# Design review: an antibody Fv against a phage head-tail adaptor

The target was a phage head-tail adaptor from Actinomycetes, possibly a single domain of it.

Target sequence: MASLGSMRTTIDLIQPTVVRDKAGFTTTRDEVKATVRAQIEVRHASSAWVNRAAYSKADVLFRIRSFPGLSVTTDMEISGPDGRYVIDAVEVIGRYVEILAHQITPEGR

Starting Fv: VH: EVQLVESGGGLVQPGGSLRLSCAASGFTFSYYYMHWVRQAPGKGLEWVGWIEPGSGGTDYADSVKGRFTISADTSKNTAYLQMNSLRAEDTAVYYCAREDDAPDYWGQGTLVTVSS VL: DIQMTQSPSSLSASVGDRVTITCRASQDIRYFLAWYQQKPGKAPKLLIYSADDLESGVPSRFSGSGSGTDFTLTISSLQPEDFATYYCQQFYSEPLTFGQGTKVEIK

A model of the two together, with the target as the first chain:
């Protein structure tokens, strides 16, 4: 039922921001908005996962507890043990926030 | 090794106040919700409330809301339950518990007796 | 508030029996349910989390099943040390309510 079973995986919720140097070049700076423990559910072939087809790129689900003062949005990213993820969807379920995400490749990817 | 030790229980008159402590060790305190759960003599378990020590966020059962306050001191790895306006029905063993996926580690409890 | 109703409230069984305890939620709680064992004078001990996941160190004769509103704790072959009271708890949303408990007595 639960994916990896426990909320034992630590992840960072990242807000990328664009910064500009004096030469006018832009770079992205990552702001860690929160470091939280998460359950991780890997993509299933089940009809429940398939019926969420609006997020066809999502390959993981992160489940965290609701966090006062932080709203998780799709312009944020996740840094986890296996790399970096783009958030595809966010849903509040009871006392939890479910985050559908897909892993991204390094720049030029 | 994860350990939780409750203290501060005792005999108190109705309308009185009492502060319980839950000293934690063996884990990163700020990463886990800490719960208070009570059990009246011969009765079942009743959830009292939780705190997230990192943020200070709390929530409470309706039966104690406005009378009990949960707090934490992350420098001491300790959660607290401040109980005010105590009533006879607050008589119970009070447990603290750490929540991972569920409350996985519990203290041994501390008895609070409210009687006139 | 989500009400959790356990059944039966008590039962008597012999060593070696298969014992089944049920827990019903008043609304869909998906799999956010835990089972606890409590012996007299002791703190509760987590047995099952997320409805069917066995906690480390818990004997494999314990199993959980169910999702949504109907949940079951099963002891496949009752042992003398399993004499205890069993509770379910939902942690879908606050308040995090418990069932009333099921007392298991050895005949």
């Amino acid at each position: 039922m639960a994916s990896l079973g426990s909320m034992r995986t630590t992840i960072d919720l990242i807000q990328p921001t664009v910064v500009r140097d004096k030469a006018g070049f832009t770079t992205t700076r990552d702001e860690v908005k929160a470091t939280v423990r998460a359950q991780i559910e890997v993509r299933h072939a089940s009809s429940a996962w398939v019926n969420r087809a609006a997020y066809s790129k999502a390959d993981v689900l992160f489940r965290i507890r609701s966090f006062p003062g932080l709203s998780v949005t799709t312009d944020m990213e996740i840094s986890g043990p296996d790399g970096r993820y783009v958030i595809d969807a966010v849903e509040v379920i009871g006392r939890y926030v479910e985050i559908l995400a897909h892993q991204i490749t390094p720049e030029g990817r | 090794e994860v350990q939780l030790v409750e203290s501060g229980g005792g005999l108190v008159q109705p309308g009185g106040s009492l502060r319980l402590s839950c000293a934690a060790s063996g884990f990163t305190f700020s990463y886990y919700y800490m719960h208070w759960v009570r059990q009246a003599p011969g009765k079942g378990l009743e959830w009292v409330g939780w705190i997230e020590p990192g943020s200070g966020g709390t929530d409470y059962a309706d039966s104690v809301k406005g009378r009990f306050t949960i707090s934490a001191d992350t420098s001491k790895n300790t959660a607290y339950l401040q109980m005010n306006s105590l009533r006879a029905e607050d008589t119970a063993v009070y447990y603290c518990a750490r929540e991972d996926d569920a409350p996985d580690y519990w203290g041994q409890g501390t008895l609070v007796t409210v009687s006139s | 508030d989500i009400q959790m109703t356990q059944s039966p409230s008590s039962l008597s069984a012999s060593v070696g029996d298969r014992v089944t305890i049920t827990c019903r939620a008043s609304q869909d709680i998906r799999y956010f349910l835990a089972w606890y064992q409590q012996k007299p004078g002791k703190a509760p001990k987590l047995l099952i989390y997320s409805a069917d996941d066995l906690e480390s160190g818990v004997p494999s004769r314990f199993s959980g099943s169910g999702s949504g509103t109907d949940f079951t704790l099963t002891i496949s072959s009752l042992q003398p040390e399993d004499f205890a009271t069993y509770y379910c708890q939902q942690f879908y949303s606050e308040p995090l309510t418990f069932g009333q408990g099921t007392k298991v007595e050895i005949k």

The site spanned strands bearing R8, R37, Q39, R63, R65, I93 and Y96, and loops bearing S66, F67, G94 and R95. Binder residues are marked VH or VL, and unmarked residues belong to the target. Numbering is sequential along each chain.

All structures and outcomes here were computed, not measured. Each variant was built on the best design so far, called the parent.

## Variant 1

After VH Y31N and Y32P with VL R30Y and Y92L, the interface was predicted to be far less stable. Both VH tyrosines had rested against R37, while VL R30 and VL Y92 met I93. No reliable pose emerged, leaving the responsible swap unclear.

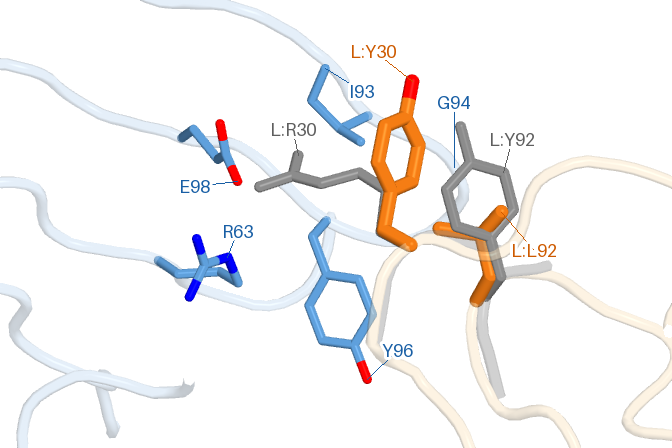
VL R30Y and Y92L overlaid on the parent's pose near I93 and G94, with old side chains gray, new ones orange and target residues blue. Throughout, dashed lines are the polar contacts of just the one model drawn; some don't hold up in repeat predictions, and the text doesn't count them.

## Variant 2

With VH Y33F, E99D and D100E plus VL F91D, the binder was expected to bind far more weakly and could not be placed reliably. VH E99 had formed salt bridges with R65 and R95, and VH D100 with R8 and R37. Both acids kept their charge, but their altered reach may have mattered, as may losing the VH Y33 hydrogen bond to the S66 backbone.

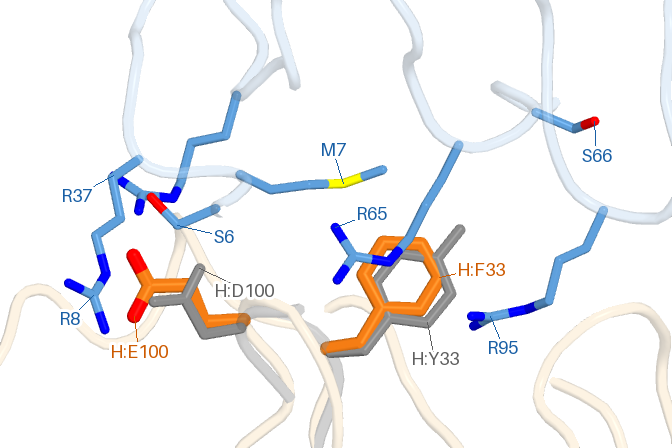
VH Y33F and D100E overlaid on the parent's pose near R8, R37, R65 and S66.

## Variant 3

Against the parent, VH Y33W with VH D101F ranked higher for predicted binding and was carried forward. VH D101 had only grazed Q39, whereas phenylalanine nestled among R8, R37, A38, Q39, R63, I64 and Y96. Arginine offers a flat charged group and an aliphatic stem, both plausible partners for a ring. VH W33 stayed against R65 without the S66 hydrogen bond, and the two swaps' contributions were not separated.

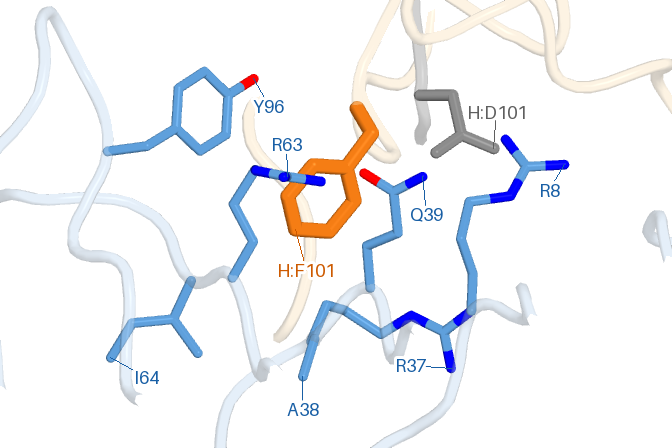
VH D101F among R8, R37, Q39, R63 and Y96.

## Variant 4

The prediction for VH D100K with VL Y92R was, in short, far worse. No dependable pose resulted. Lysine replaced the acid that paired with R8 and R37, and arginine replaced a ring beside I93 and G94, so this basic surface probably repelled the added charges.

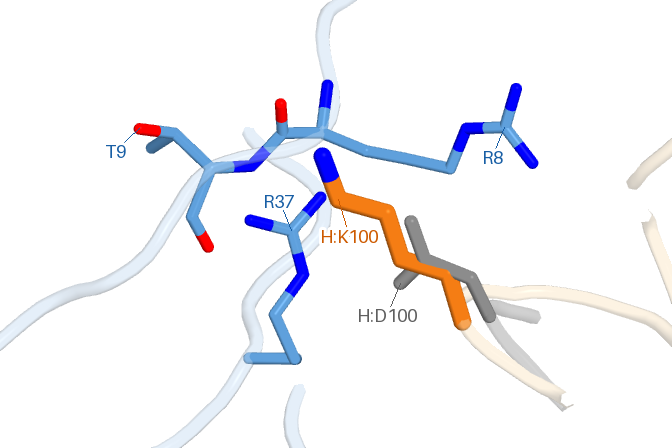
VH D100K overlaid on the parent's pose near R8 and R37.

## Variant 5

Together, VH E99D and F101Y with VL Y49N and L96Y disfavored modelled binding. VH Y101 gained hydrogen bonds to the target backbone, but the pose shifted. The shorter VH D99 held R65 and lost R95, while the VL swaps loosened contact with R8 and R95. Those losses apparently outweighed the new bonds.

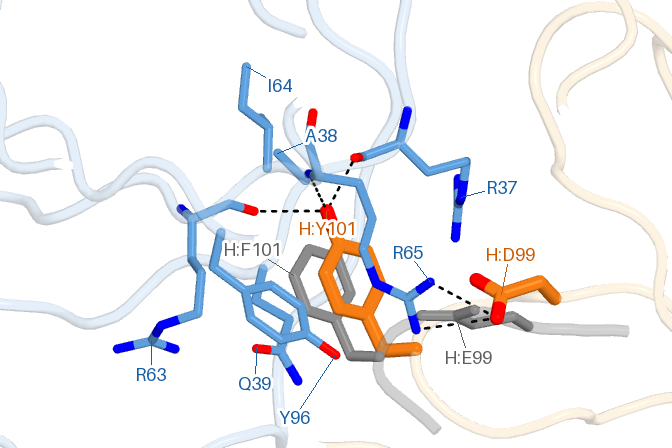
VH F101Y and E99D near R37, R63, R65 and Y96.

## Variant 6

VH Y31S with VL R30N and E55R left the computed interface less stable. The smaller VH S31 and VL N30 gave up packing against T35 and I93, respectively, and the charge reversal at VL 55 removed a salt bridge to R8. Any of these losses could have contributed.

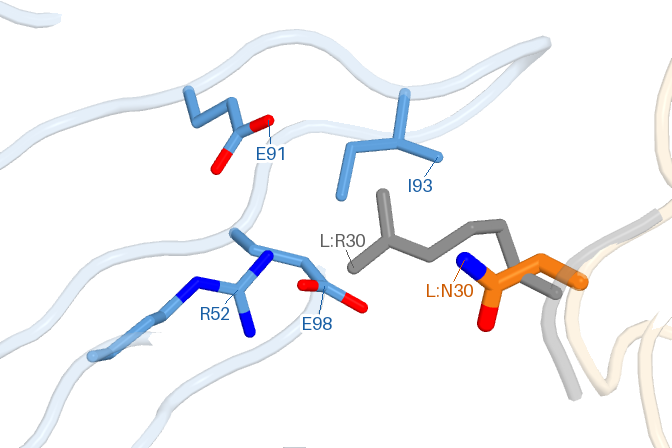
VL R30N near R52 and I93.

## Variant 7

Carrying VH W33Y with VL Y31K and E94D, the binder was predicted to bind about as strongly as the parent. VH Y33 still lay against R65, and VL D94 still paired with R95. VL K31 lost the tyrosine's contacts with A48, R63 and E98, suggesting that these were dispensable.

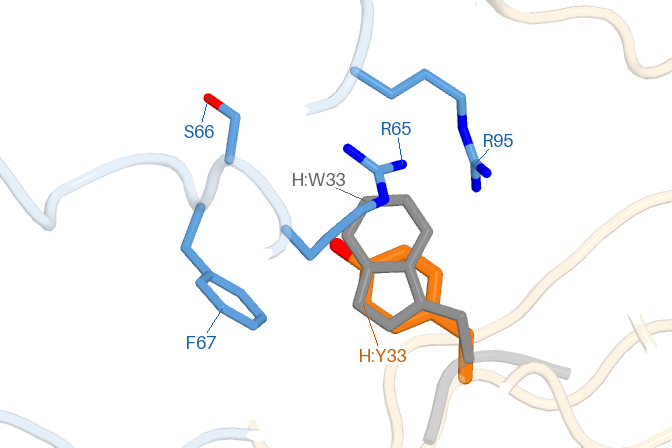
VH W33Y beside R65 and F67.

## Variant 8

VL Y49W with VL D53S ranked about level with the parent for predicted binding. The larger framework ring extended from R8 to M7 and Q39, while serine dropped a hydrogen bond to Q39. The effects may have been small or offsetting.

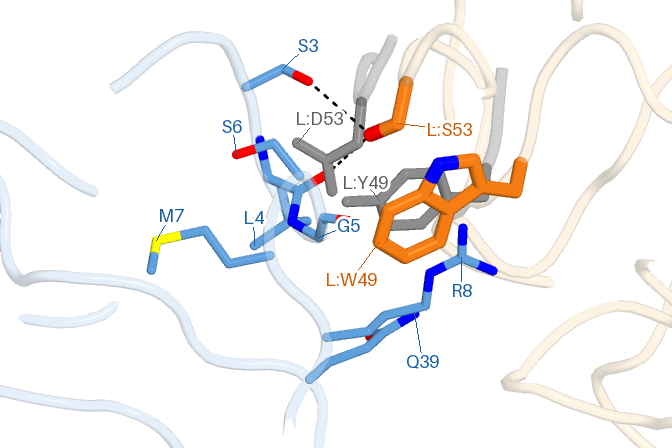
VL Y49W and D53S near S6, M7, R8 and Q39.

## Variant 9

For VH W33Y, E99D and F101S with VL F91T, the computed verdict was much worse. VH S101 traded the ring's broad packing for a hydrogen bond to the G5 backbone, VH D99 lost R65, and the pose moved. Vacating the ring's niche was a likely cause, though not an isolated one.

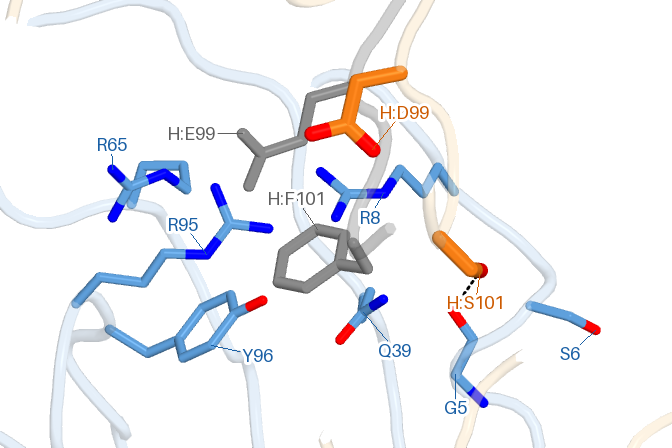
VH F101S and E99D near G5, R65 and R95.

## Variant 10

VL Y49I, S50G and S56G had a roughly neutral influence on predicted binding. Isoleucine only brushed R8, hydrogen bonds to Q39 disappeared, and VL 56 made no lasting contact either way. A new salt bridge from VL E94 to R65 may have compensated.

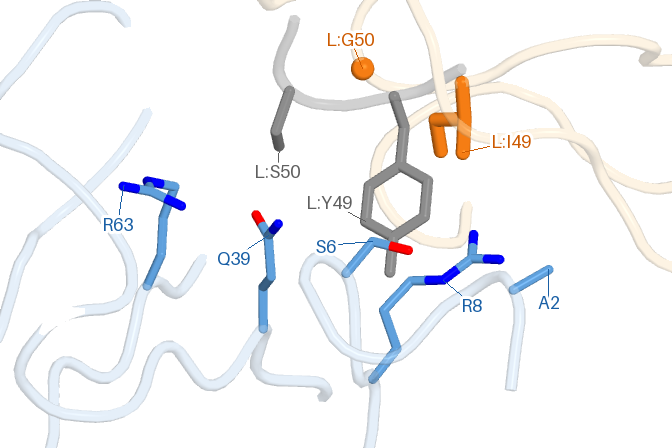
VL Y49I and S50G near R8 and Q39.

## Variant 11

After VL F32A, S50P and D53E, the modelled interface was less stable. Alanine lost the ring's contacts with R63, I93 and Y96, while VL P50 and VL E53 left Q39 for L4 and S6. Since variant 10 had tolerated losing the Q39 bonds, the missing ring was the likelier cause, although proline could also have strained its loop.

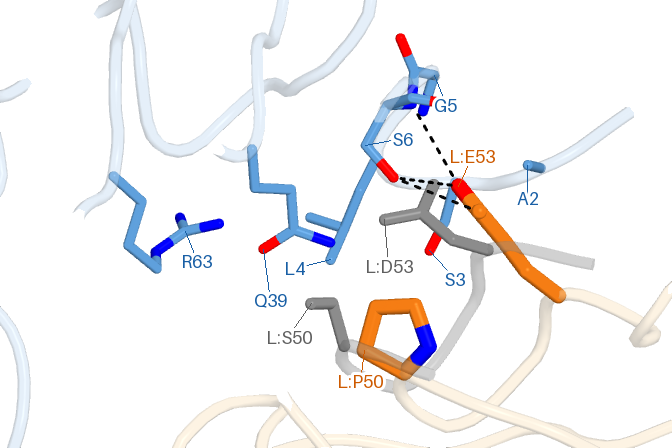
VL D53E and S50P near L4, S6 and Q39.

## Variant 12

With VH F101Y and VL D53G, expected binding was about as strong as the parent's. Tyrosine remained against R8, Q39, R63 and Y96, while glycine gave up the Q39 hydrogen bond. Either ring seemed acceptable at VH 101, suggesting that variant 5 suffered from its other swaps or their combination.

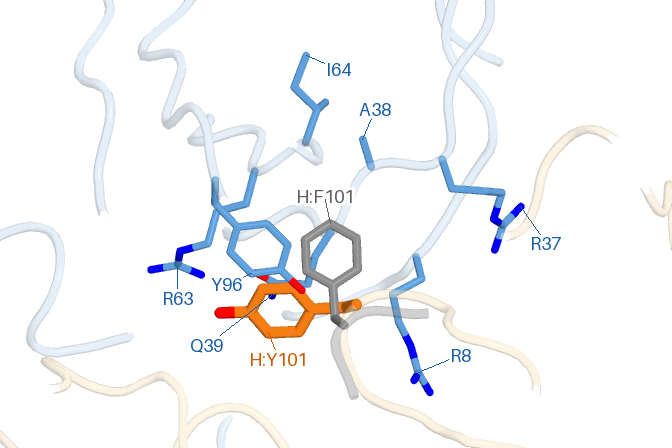
VH F101Y among R8, Q39, R63 and Y96.

## Variant 13

The VL Y31L, F91A and Y92L variant ranked above the parent for predicted binding and replaced it. VL A91 kept a backbone hydrogen bond to R95 and added one to Y96, perhaps because a smaller side chain let the loop settle. VL L92 preserved the tyrosine's contacts, while VL L31 only skimmed R63 and VL E94 lost its R95 salt bridge. The contacts did not fully explain the gain.

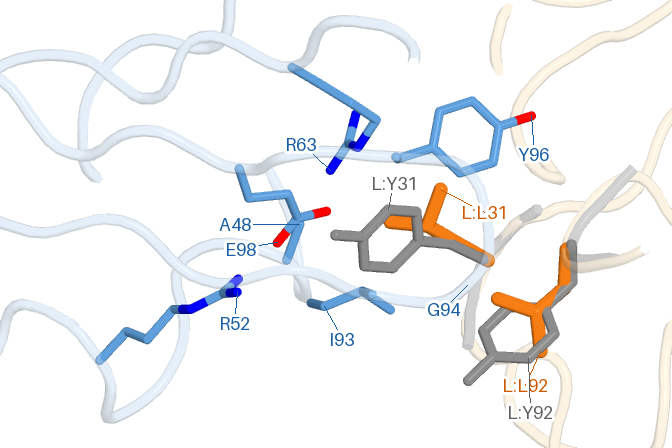
VL Y92L and Y31L near R63, I93 and G94.

## Variant 14

In a word, the prediction for VL A91I, L92W and L96E was neutral. VL I91 kept its backbone bonds, and VL W92 reached Y96. VL E96 formed salt bridges with R65 and R95, but VH E99 lost its own to R95, so the acids may have competed for that arginine.

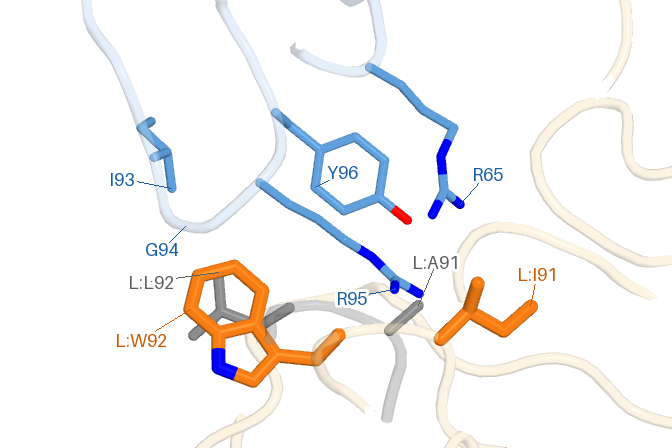
VL L92W and A91I beside I93, G94, R95 and Y96.

## Variant 15

VH W33Y and F101D with VL L31K and L92Y strongly disfavored predicted binding. VH D101 offered only a hydrogen bond to Q39, and VH Y31 and VH Y32 lost their packing. Variant 7 had tolerated VH Y33 and VL K31, and VL Y92 kept the leucine's contacts, which pointed to the lost VH 101 ring. Even among arginines, an acid seemed a poor substitute.

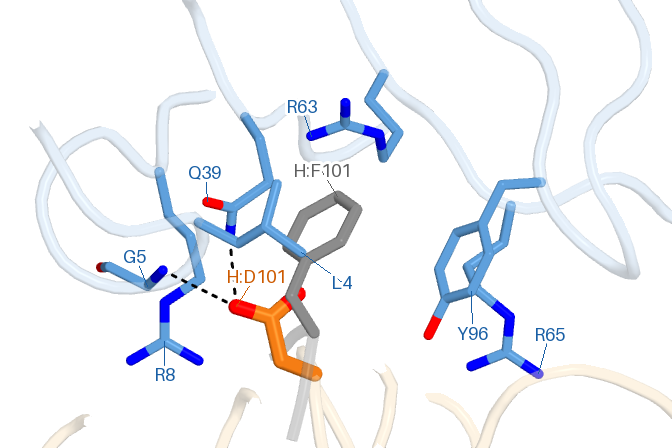
VH F101D near R8, Q39 and R63.

## Variant 16

VH Y31H with VL D52A and A91I left the computed interface about as stable as before. Histidine made lighter contact than the tyrosine had with T10 and T35, and VL 52 stayed peripheral. VL I91 retained the bonds to R95 and Y96, as suited a position working through its backbone.

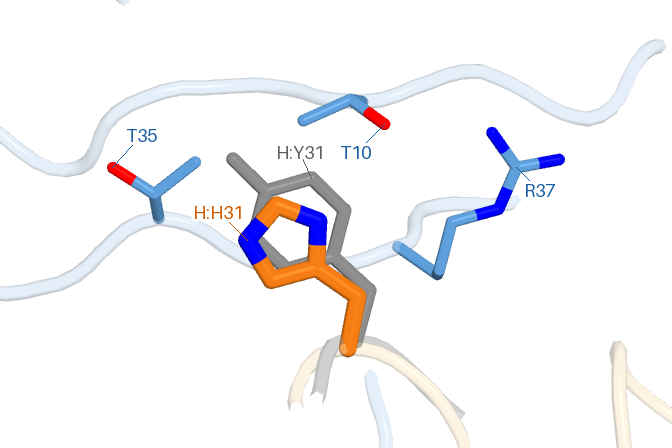
VH Y31H near T10, T35 and R37.

## Variant 17

With VH F101K and VL S50I, D52S and S93T, the binder was predicted to bind far more weakly. Lysine scarcely engaged the ring's former niche, VL I50 lost the Q39 hydrogen bond, and the pose shifted. Lost packing and a positive charge among arginines probably both contributed.

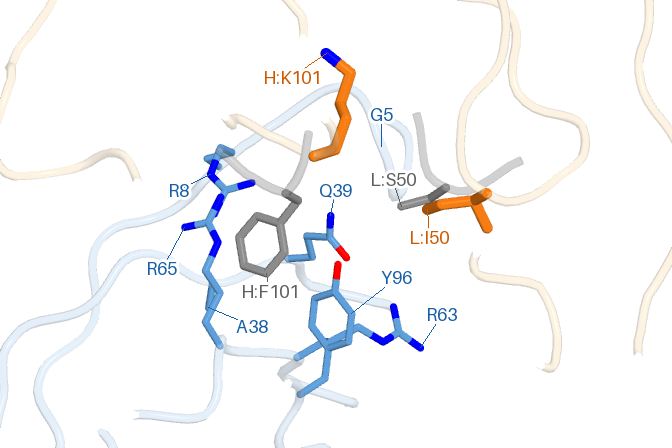
VH F101K and VL S50I near R8, Q39 and R63.

## Variant 18

VH E99W with VL A91I, L92W and L96E ranked higher than the parent for predicted binding and was kept. VH W99 exchanged salt bridges for packing against R65 and Y96, while VL E94 and VL E96 paired with R95. The same VL swaps had been neutral in variant 14, so VH E99W made the difference in this background. It plausibly added surface contact while relieving a crowd of acids.

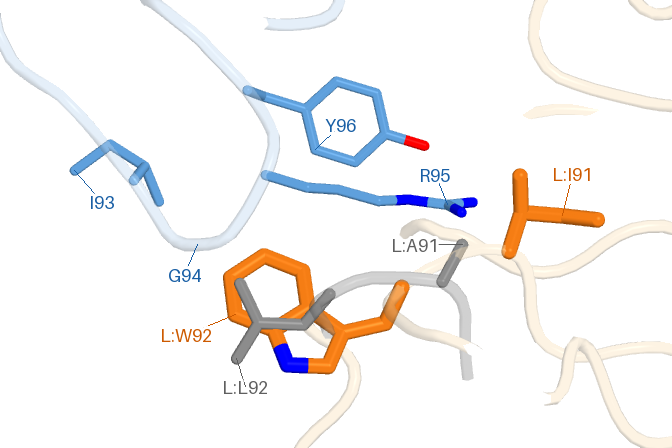
VL L92W and A91I against I93, G94, R95 and Y96.

## The final design and what the target wants

Variant 18 was the best overall, with predicted binding far better than the start and a confidently modelled interface. It carried VH Y33W, E99W and D101F with VL Y31L, F91I, Y92W and L96E.

Final Fv: VH: EVQLVESGGGLVQPGGSLRLSCAASGFTFSYYWMHWVRQAPGKGLEWVGWIEPGSGGTDYADSVKGRFTISADTSKNTAYLQMNSLRAEDTAVYYCARWDFAPDYWGQGTLVTVSS VL: DIQMTQSPSSLSASVGDRVTITCRASQDIRLFLAWYQQKPGKAPKLLIYSADDLESGVPSRFSGSGSGTDFTLTISSLQPEDFATYYCQQIWSEPETFGQGTKVEIK

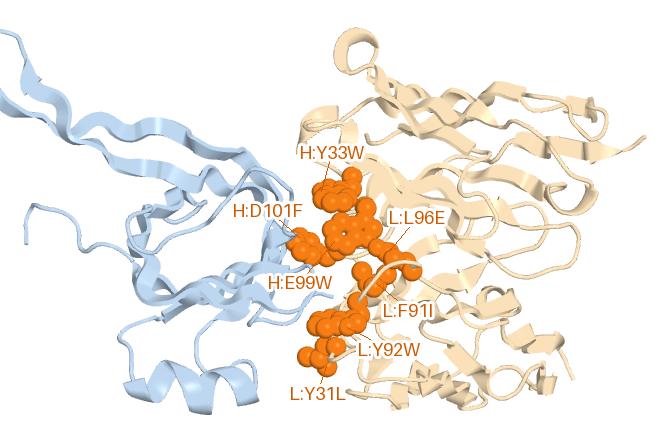
The final complex, with the target pale blue, the binder pale orange and side chains changed from the start as orange spheres.

The predictions favored aromatic rings laid against this arginine-rich site, with acids at selected positions. The clearest preference was for phenylalanine or tyrosine at VH 101, where every swap to serine, aspartate or lysine came with a large loss. Tryptophan at VH 99 was favored with VL E94 and VL E96 available to pair with R95. The best models also kept rings at VH 33 against R65 and at VL 32 against R63 and Y96, plus acids at VH 100 for R8 and R37 and at VL 55 for R8.

VL 91 and VL 92 held the region around R95 through backbone hydrogen bonds and accepted several hydrophobic side chains, while VL 31, VL 49 and VL 53 were permissive. Although the evidence came from combined swaps, the predictions argued against positive charge at VH 100, VH 101 or VL 55, and against stripping the rings from VH 101 or VL 32.